# Designing a minibinder for a bacterial N-acetyltransferase

Target N-acetyltransferase: MSTISSDVYINPTAVVEDNVSIGSGTKVWHHCHIREGAKIGENCVLGKNVYIDKGVVIGNGVKIQNNVSVYKGITLEDDVFIGPLAIFTNDPYPRAFLDWGDDKIVETIIRKGASIGAGSAIRCGIEIGKYAMIGMGAVITREVKPYELWIGNPAKLVGIVNKEGKRT

Starting binder: SREERILAQIRRIEEEVEAQGEMDEEVREVLREAERLAREGERLSPEEKERILDGVFRLIDRYEENDRISDLFIKLLALGQQ

Predicted starting complex, target first:
């Protein structure tokens, strides 16, 4: 049975499966698909066509822009921003002819306050540190420490930002 | 020099933390280790460098609600990256 606060907005085109919890103030826009067992915090925004996989946990104040899939194994902490068309995966060695199984899934963690730029790609199995900022179109292949700014493909550390995202 | 700017930033942190009455043994230890990293970085193992940086990150987290102190530590990180 789902536990969805009375002030949550869910667009009629969204599909929300059983056993989902959604916190107060969260908005779920057009064509979202929220799988069974997902837990979404308060005051989040899920943009158009966002996919939240089974059992995924999303913190409070998270903003996920259009056309993002948050697969099993991915954790988004509070106040994370995910730009449109950002790409996550969860299997580092995918093969179509091998069995599909949870034992192949690696964990990816996006820490509090981090911002993931539009169209970026995040290698599975890494951590993006608190308040880090990933430039649009960046391809992240390594761990990102807190407050770091990474840009490019492959992405490189180019600076440090403060909590407001300004270079320092 | 980069070393001189880092050492100056450590002194600014000390001054601000003292002025707010926030100086304690943890802060002193982290600043001492940061100073050592700035002066002797070439002689430190990667593990020692990571441990010292972890200390700085812990203090930034500890002072998350104190912008004056946390911004000074964040600037210290930025100087270390130059």

Every structure and binding outcome here comes from computation, and none was measured.

## Trial 1: Phe57→Gln/Gln81→Arg

Q: The binder's Phe57, in helix 3, rests against target Lys145 and Pro146, while Gln81, in helix 4, meets target Leu157 and Ile160. What does changing both do?

A: The pair is predicted to be deleterious, so the starting design remains the incumbent. No reliable binding arrangement emerges, and neither change can be singled out.

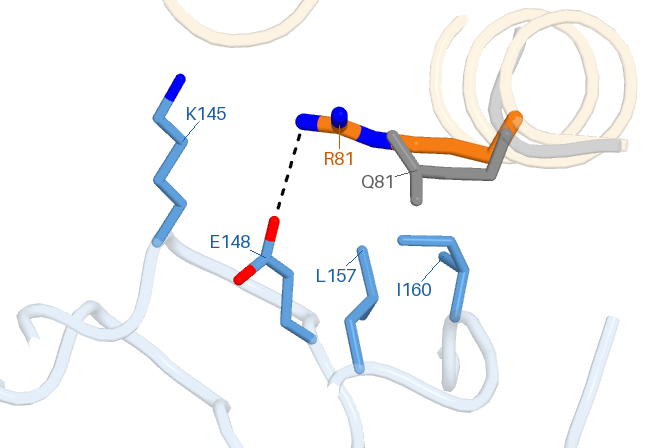
Gln81→Arg with target Lys145, Glu148, Leu157 and Ile160; close-ups show old side chains gray, new ones orange and target residues blue. Throughout, dashed lines are the polar contacts of just the one model drawn; only those that persist from model to model count as bonds in the text.

## Trial 2: Asp61→Val

Q: Asp61, in binder helix 3, forms a salt bridge with target Lys130. How does valine fare?

A: It is predicted to be deleterious and is dropped. The binder's placement becomes uncertain, perhaps because this version of the interface depends on the charge pair.

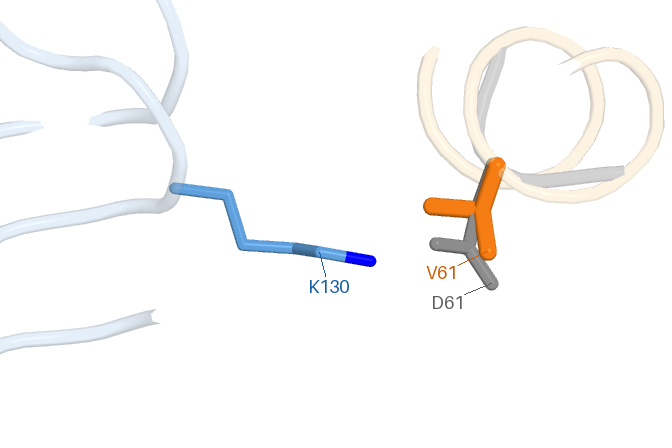
Asp61→Val, laid onto the earlier design's pose, with target Lys130.

## Trial 3: Phe57→Arg/Ile60→Ala

Q: In binder helix 3, Phe57 touches target Lys145 and Pro146, and Ile60 touches target Tyr147. What follows from replacing both?

A: The predicted effect is neutral, and the incumbent stays. Ala60 still reaches Tyr147. Arg57 keeps phenylalanine's contacts, hydrogen-bonds to the Pro146 backbone and pairs with target Glu148, while binder Asp54 gains a salt bridge to Lys145. Repulsion between Arg57 and Lys145 may offset these gains.

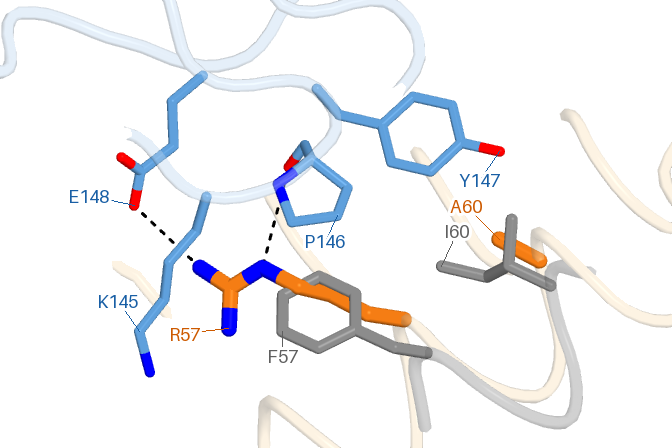
Phe57→Arg/Ile60→Ala with target Lys145, Pro146, Tyr147 and Glu148.

## Trial 4: Ser70→Asn/Ile74→Val/Lys75→Gln

Q: In binder helix 4, Ser70 has no consistent partner, Ile74 sits against target Tyr147 and Asn162, and Lys75 grazes target Thr168. How do these changes fare together?

A: They are predicted to be beneficial and give a new incumbent. Asn70 hydrogen-bonds to Tyr147, Val74 and Gln75 keep their predecessors' contacts, and binder Glu65 gains a salt bridge to target Lys112. Asparagine's longer reach may help, though no change is tested alone.

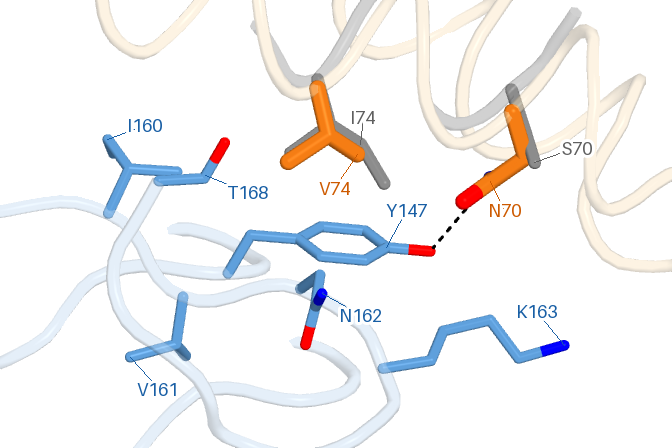
Ile74→Val and Ser70→Asn with target Tyr147, Ile160 and Asn162.

## Trial 5: Glu64→Leu/Val74→Ala

Q: Glu64, in a binder loop, forms salt bridges with target Lys112 and Lys130, hydrogen-bonds to target Tyr131 and has a backbone hydrogen bond with target Lys163. Binder Val74 touches Tyr147 and Asn162. What do leucine and alanine do?

A: This pair is predicted to be strongly deleterious and is discarded. The complex cannot be modelled with confidence. Leucine lacks glutamate's charge and alanine fills less space than valine, so either could contribute.

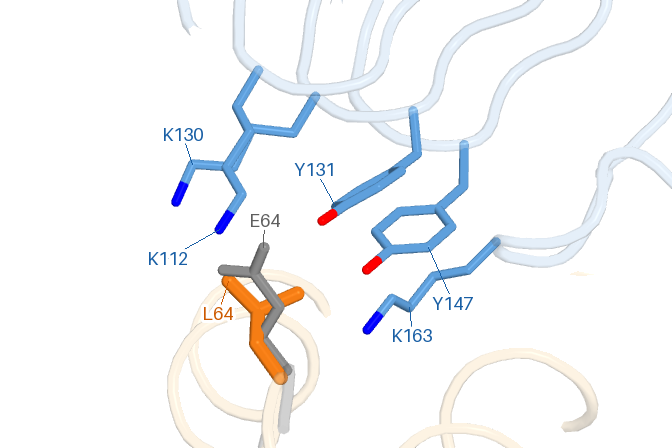
Glu64→Leu, laid onto the earlier design's pose, with target Lys112, Lys130, Tyr131 and Lys163.

## Trial 6: Val74→Phe

Q: Binder Val74 nestles against target Tyr147 and Asn162. What happens with an aromatic ring here?

A: Phenylalanine is predicted to be strongly deleterious, so valine stays. No dependable pose is found, suggesting that the ring is too bulky for this spot.

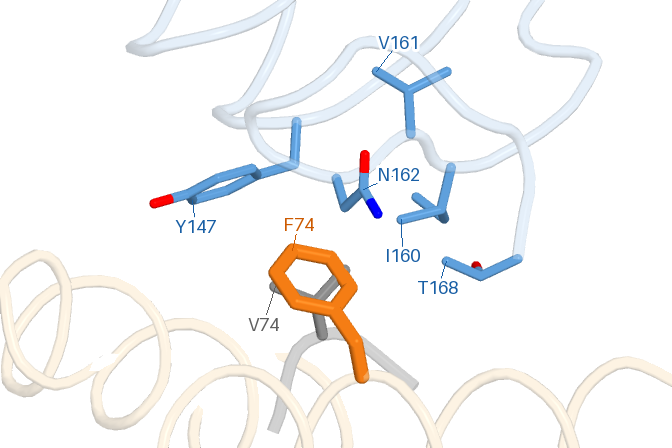
Val74→Phe with target Tyr147, Ile160 and Asn162.

## Trial 7: Glu64→Met/Glu65→Lys

Q: Both binder glutamates pair with target Lys112, and Glu64 also engages Lys130, Tyr131 and Lys163. What does replacing them do?

A: The incumbent holds, as the pair is predicted to be strongly deleterious. Docking becomes uncertain, plausibly because the loop turns from negative to positive beside the target's lysines.

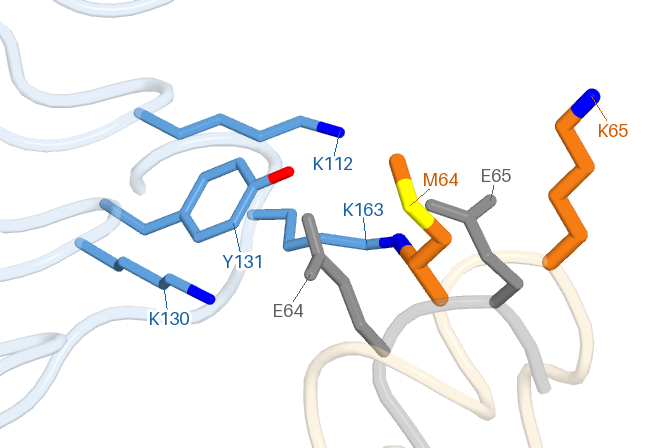
Glu64→Met/Glu65→Lys with target Lys112, Lys130, Tyr131 and Lys163.

## Trial 8: Glu50→Met/Leu77→Val

Q: Glu50, in binder helix 3, forms a salt bridge with target Lys145, and Leu77, in helix 4, leans on target Ile160. How does this pair fare?

A: It is predicted to be deleterious and is not kept. Val77 still meets Ile160, but Met50 finds no lasting partner and binder Phe57 loses touch with Lys145. A looser hold on that lysine may be the cause.

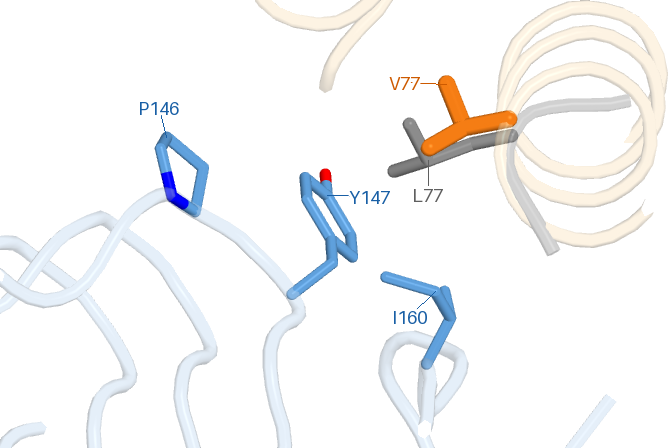
Leu77→Val with target Pro146, Tyr147 and Ile160.

## Trial 9: Leu53→Phe/Glu64→Gln

Q: Leu53, in binder helix 3, makes no regular contact with the target, whereas Glu64 pairs with target Lys112 and Lys130. What do phenylalanine and glutamine bring?

A: A strongly deleterious effect is predicted, leaving the incumbent in place. The binder has no trustworthy placement. Glutamine keeps glutamate's shape without its charge, which hints that charge matters, although Phe53 could also be responsible.

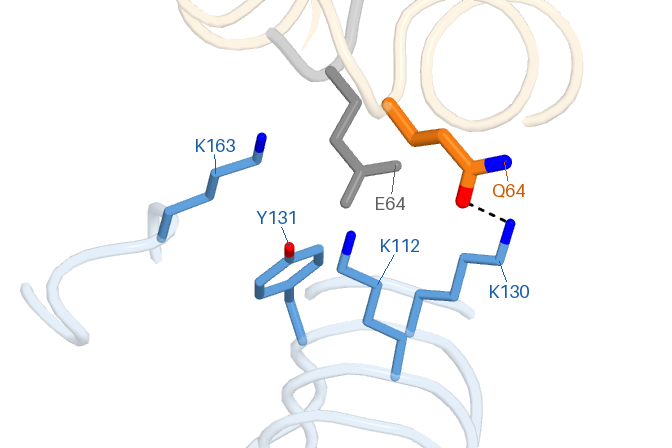
Glu64→Gln with target Lys112, Lys130, Tyr131 and Lys163.

## Trial 10: Ile60→Ala

Q: Binder Ile60 lies against target Tyr147. What does shortening it, on its own, do?

A: Alanine is predicted to be beneficial and joins the incumbent. It still touches Tyr147, so the contacts do not explain the gain. A smaller side chain may let the helix sit more comfortably against the ring.

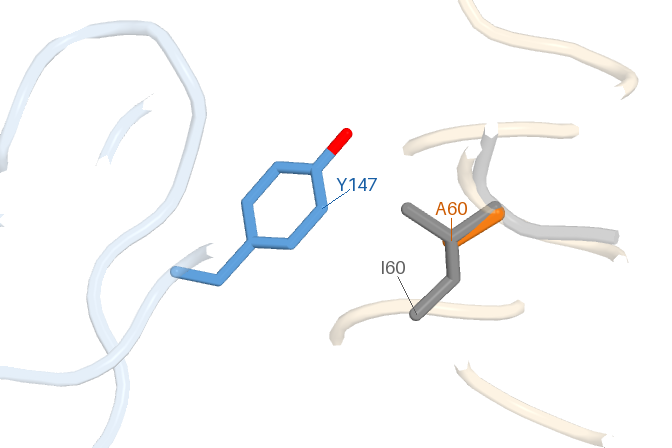
Ile60→Ala with target Tyr147.

## Trial 11: Glu64→Asp/Val74→Trp

Q: Binder Glu64 reaches target Lys112, Lys130, Tyr131 and Lys163, and Val74 meets Tyr147 and Asn162. How do a shorter acid and a larger ring fare?

A: Together they are predicted to be strongly deleterious, and both are dropped. No convincing complex results. Tryptophan probably crowds the site, as inferred for phenylalanine, so aspartate's own effect remains unknown.

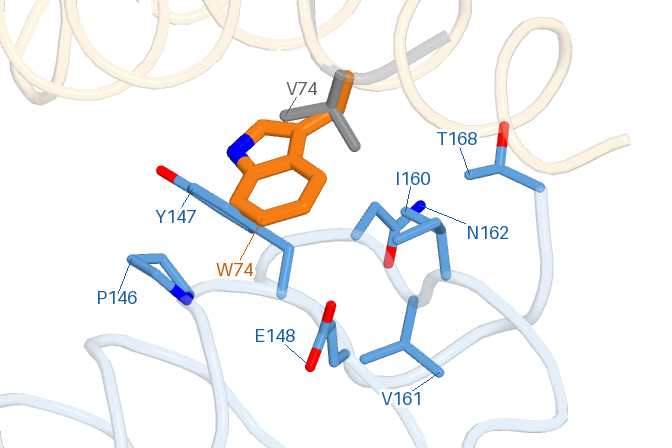
Val74→Trp, laid onto the earlier design's pose, with target Tyr147, Ile160 and Asn162.

## Trial 12: Phe57→Arg/Asp61→Val

Q: Binder Phe57 touches target Lys145 and Pro146, and Asp61 pairs with target Lys130. What do these previously tried changes do together in the incumbent?

A: The combination is predicted to be beneficial and is carried forward. Arg57 repeats its contacts from trial 3, and Val61 rests against Lys130 and Pro146. Binder Ala60 gains a backbone hydrogen bond with target Tyr147, while Glu64 loses its hydrogen bond to Tyr131. Valine's nonpolar contacts may replace the salt bridge, but given trial 2, apparently only with suitable neighbours.

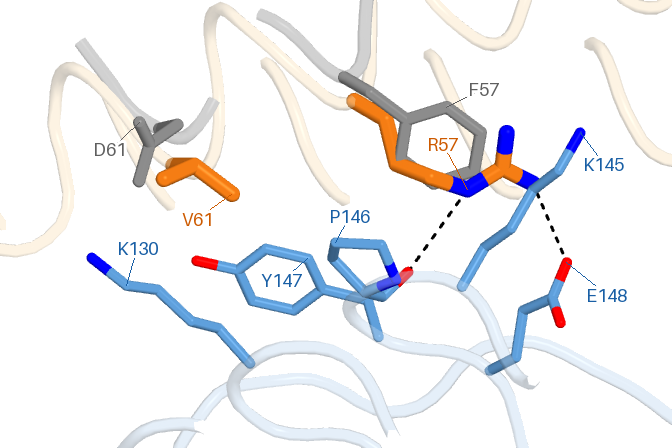
Phe57→Arg/Asp61→Val with target Lys130, Lys145, Pro146 and Glu148.

## Trial 13: Arg57→Ser/Ala78→Gly

Q: Binder Arg57 engages target Pro146 and Glu148 and lies against the like-charged Lys145. Ala78, in helix 4, touches target Ile160 and Thr168. What does shrinking both do?

A: A new incumbent results, with the pair predicted to be beneficial. Ser57 only brushes Pro146, Gly78 only skims Ile160 and Thr168, and binder Glu64 regains its hydrogen bond to Tyr131. Less repulsion or less crowding could explain the gain.

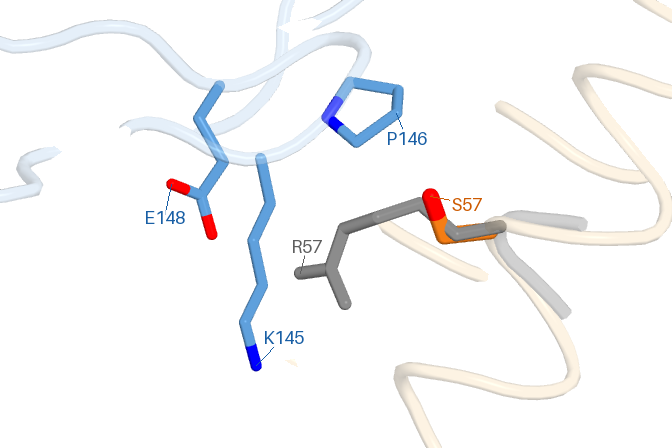
Arg57→Ser with target Lys145, Pro146 and Glu148.

## Trial 14: Leu77→Phe

Q: Binder Leu77 contacts target Ile160. How does phenylalanine compare?

A: It is predicted to be strongly deleterious, so leucine stays. Phe77 touches target Tyr147 as well as Ile160, so lost contact is no explanation. The ring may disturb the fit around the tyrosine.

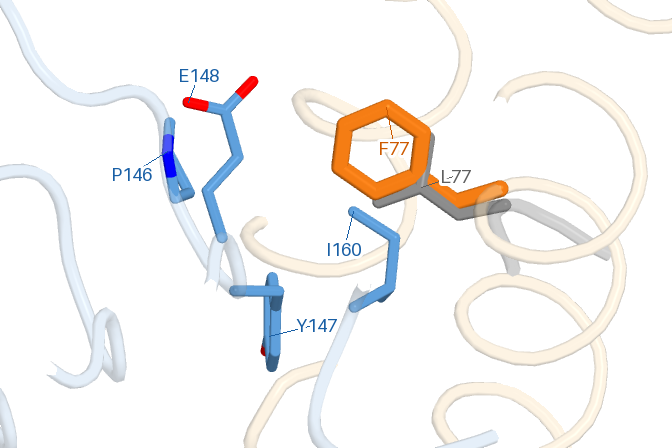
Leu77→Phe with target Tyr147 and Ile160.

## Trial 15: Ser57→Ala/Glu65→Pro

Q: Binder Ser57 lightly touches target Pro146, and Glu65 forms a salt bridge with target Lys112. What do alanine and proline do?

A: They are predicted to be strongly deleterious and are not adopted. The binding arrangement becomes unreliable. Proline is the likelier cause, since it removes a charge and constrains the loop, but it is not tested alone.

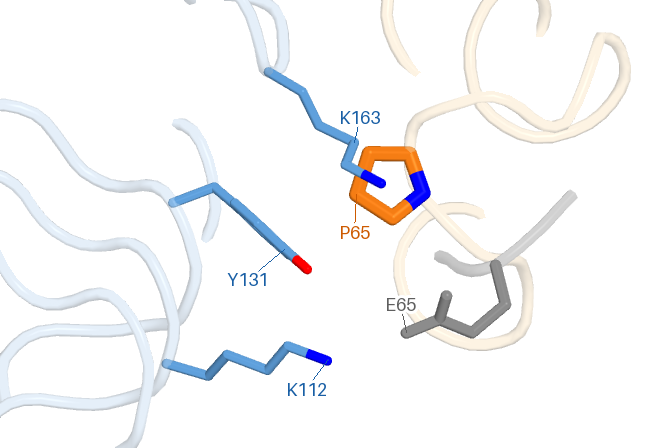
Glu65→Pro, laid onto the earlier design's pose, with target Lys112, Tyr131 and Lys163.

## The final design

The best design comes from trial 13 and carries Phe57→Ser/Ile60→Ala/Asp61→Val/Ser70→Asn/Ile74→Val/Lys75→Gln/Ala78→Gly. It is predicted to be far better than the start, with a confidently modelled interface.

Final binder: SREERILAQIRRIEEEVEAQGEMDEEVREVLREAERLAREGERLSPEEKERILDGVSRLAVRYEENDRINDLFVQLLGLGQQ

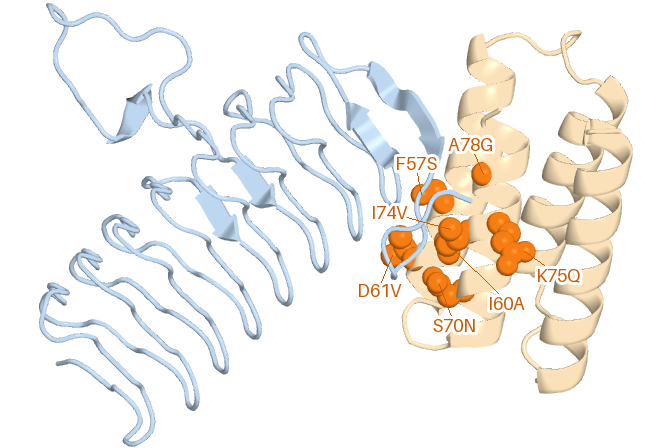
The final complex, with the target pale blue, the binder pale orange and side chains that differ from the start as orange spheres.

## What this target wants

The predictions favor acidic binder residues facing the target's lysines: Glu50 and Asp54 at Lys145, Glu64 at Lys130, and Glu65 at Lys112. Glu64 also hydrogen-bonds to target Tyr131 and, through the backbone, Lys163. Every variant replacing it is predicted to be strongly deleterious, though each includes another change.

Around target Tyr147, they favor compact side chains on the binder: Ala60 and Val74 for nonpolar contact, and Asn70 for a hydrogen bond. Binder Leu77 and Gln81 cover target Ile160. Val61 against target Lys130 and Pro146, and the small Ser57 and Gly78, are favored in combination with other changes.

The predictions argue against aromatic rings at binder positions 74 and 77 and, less conclusively, against removing the acid at 50, 64 or 65.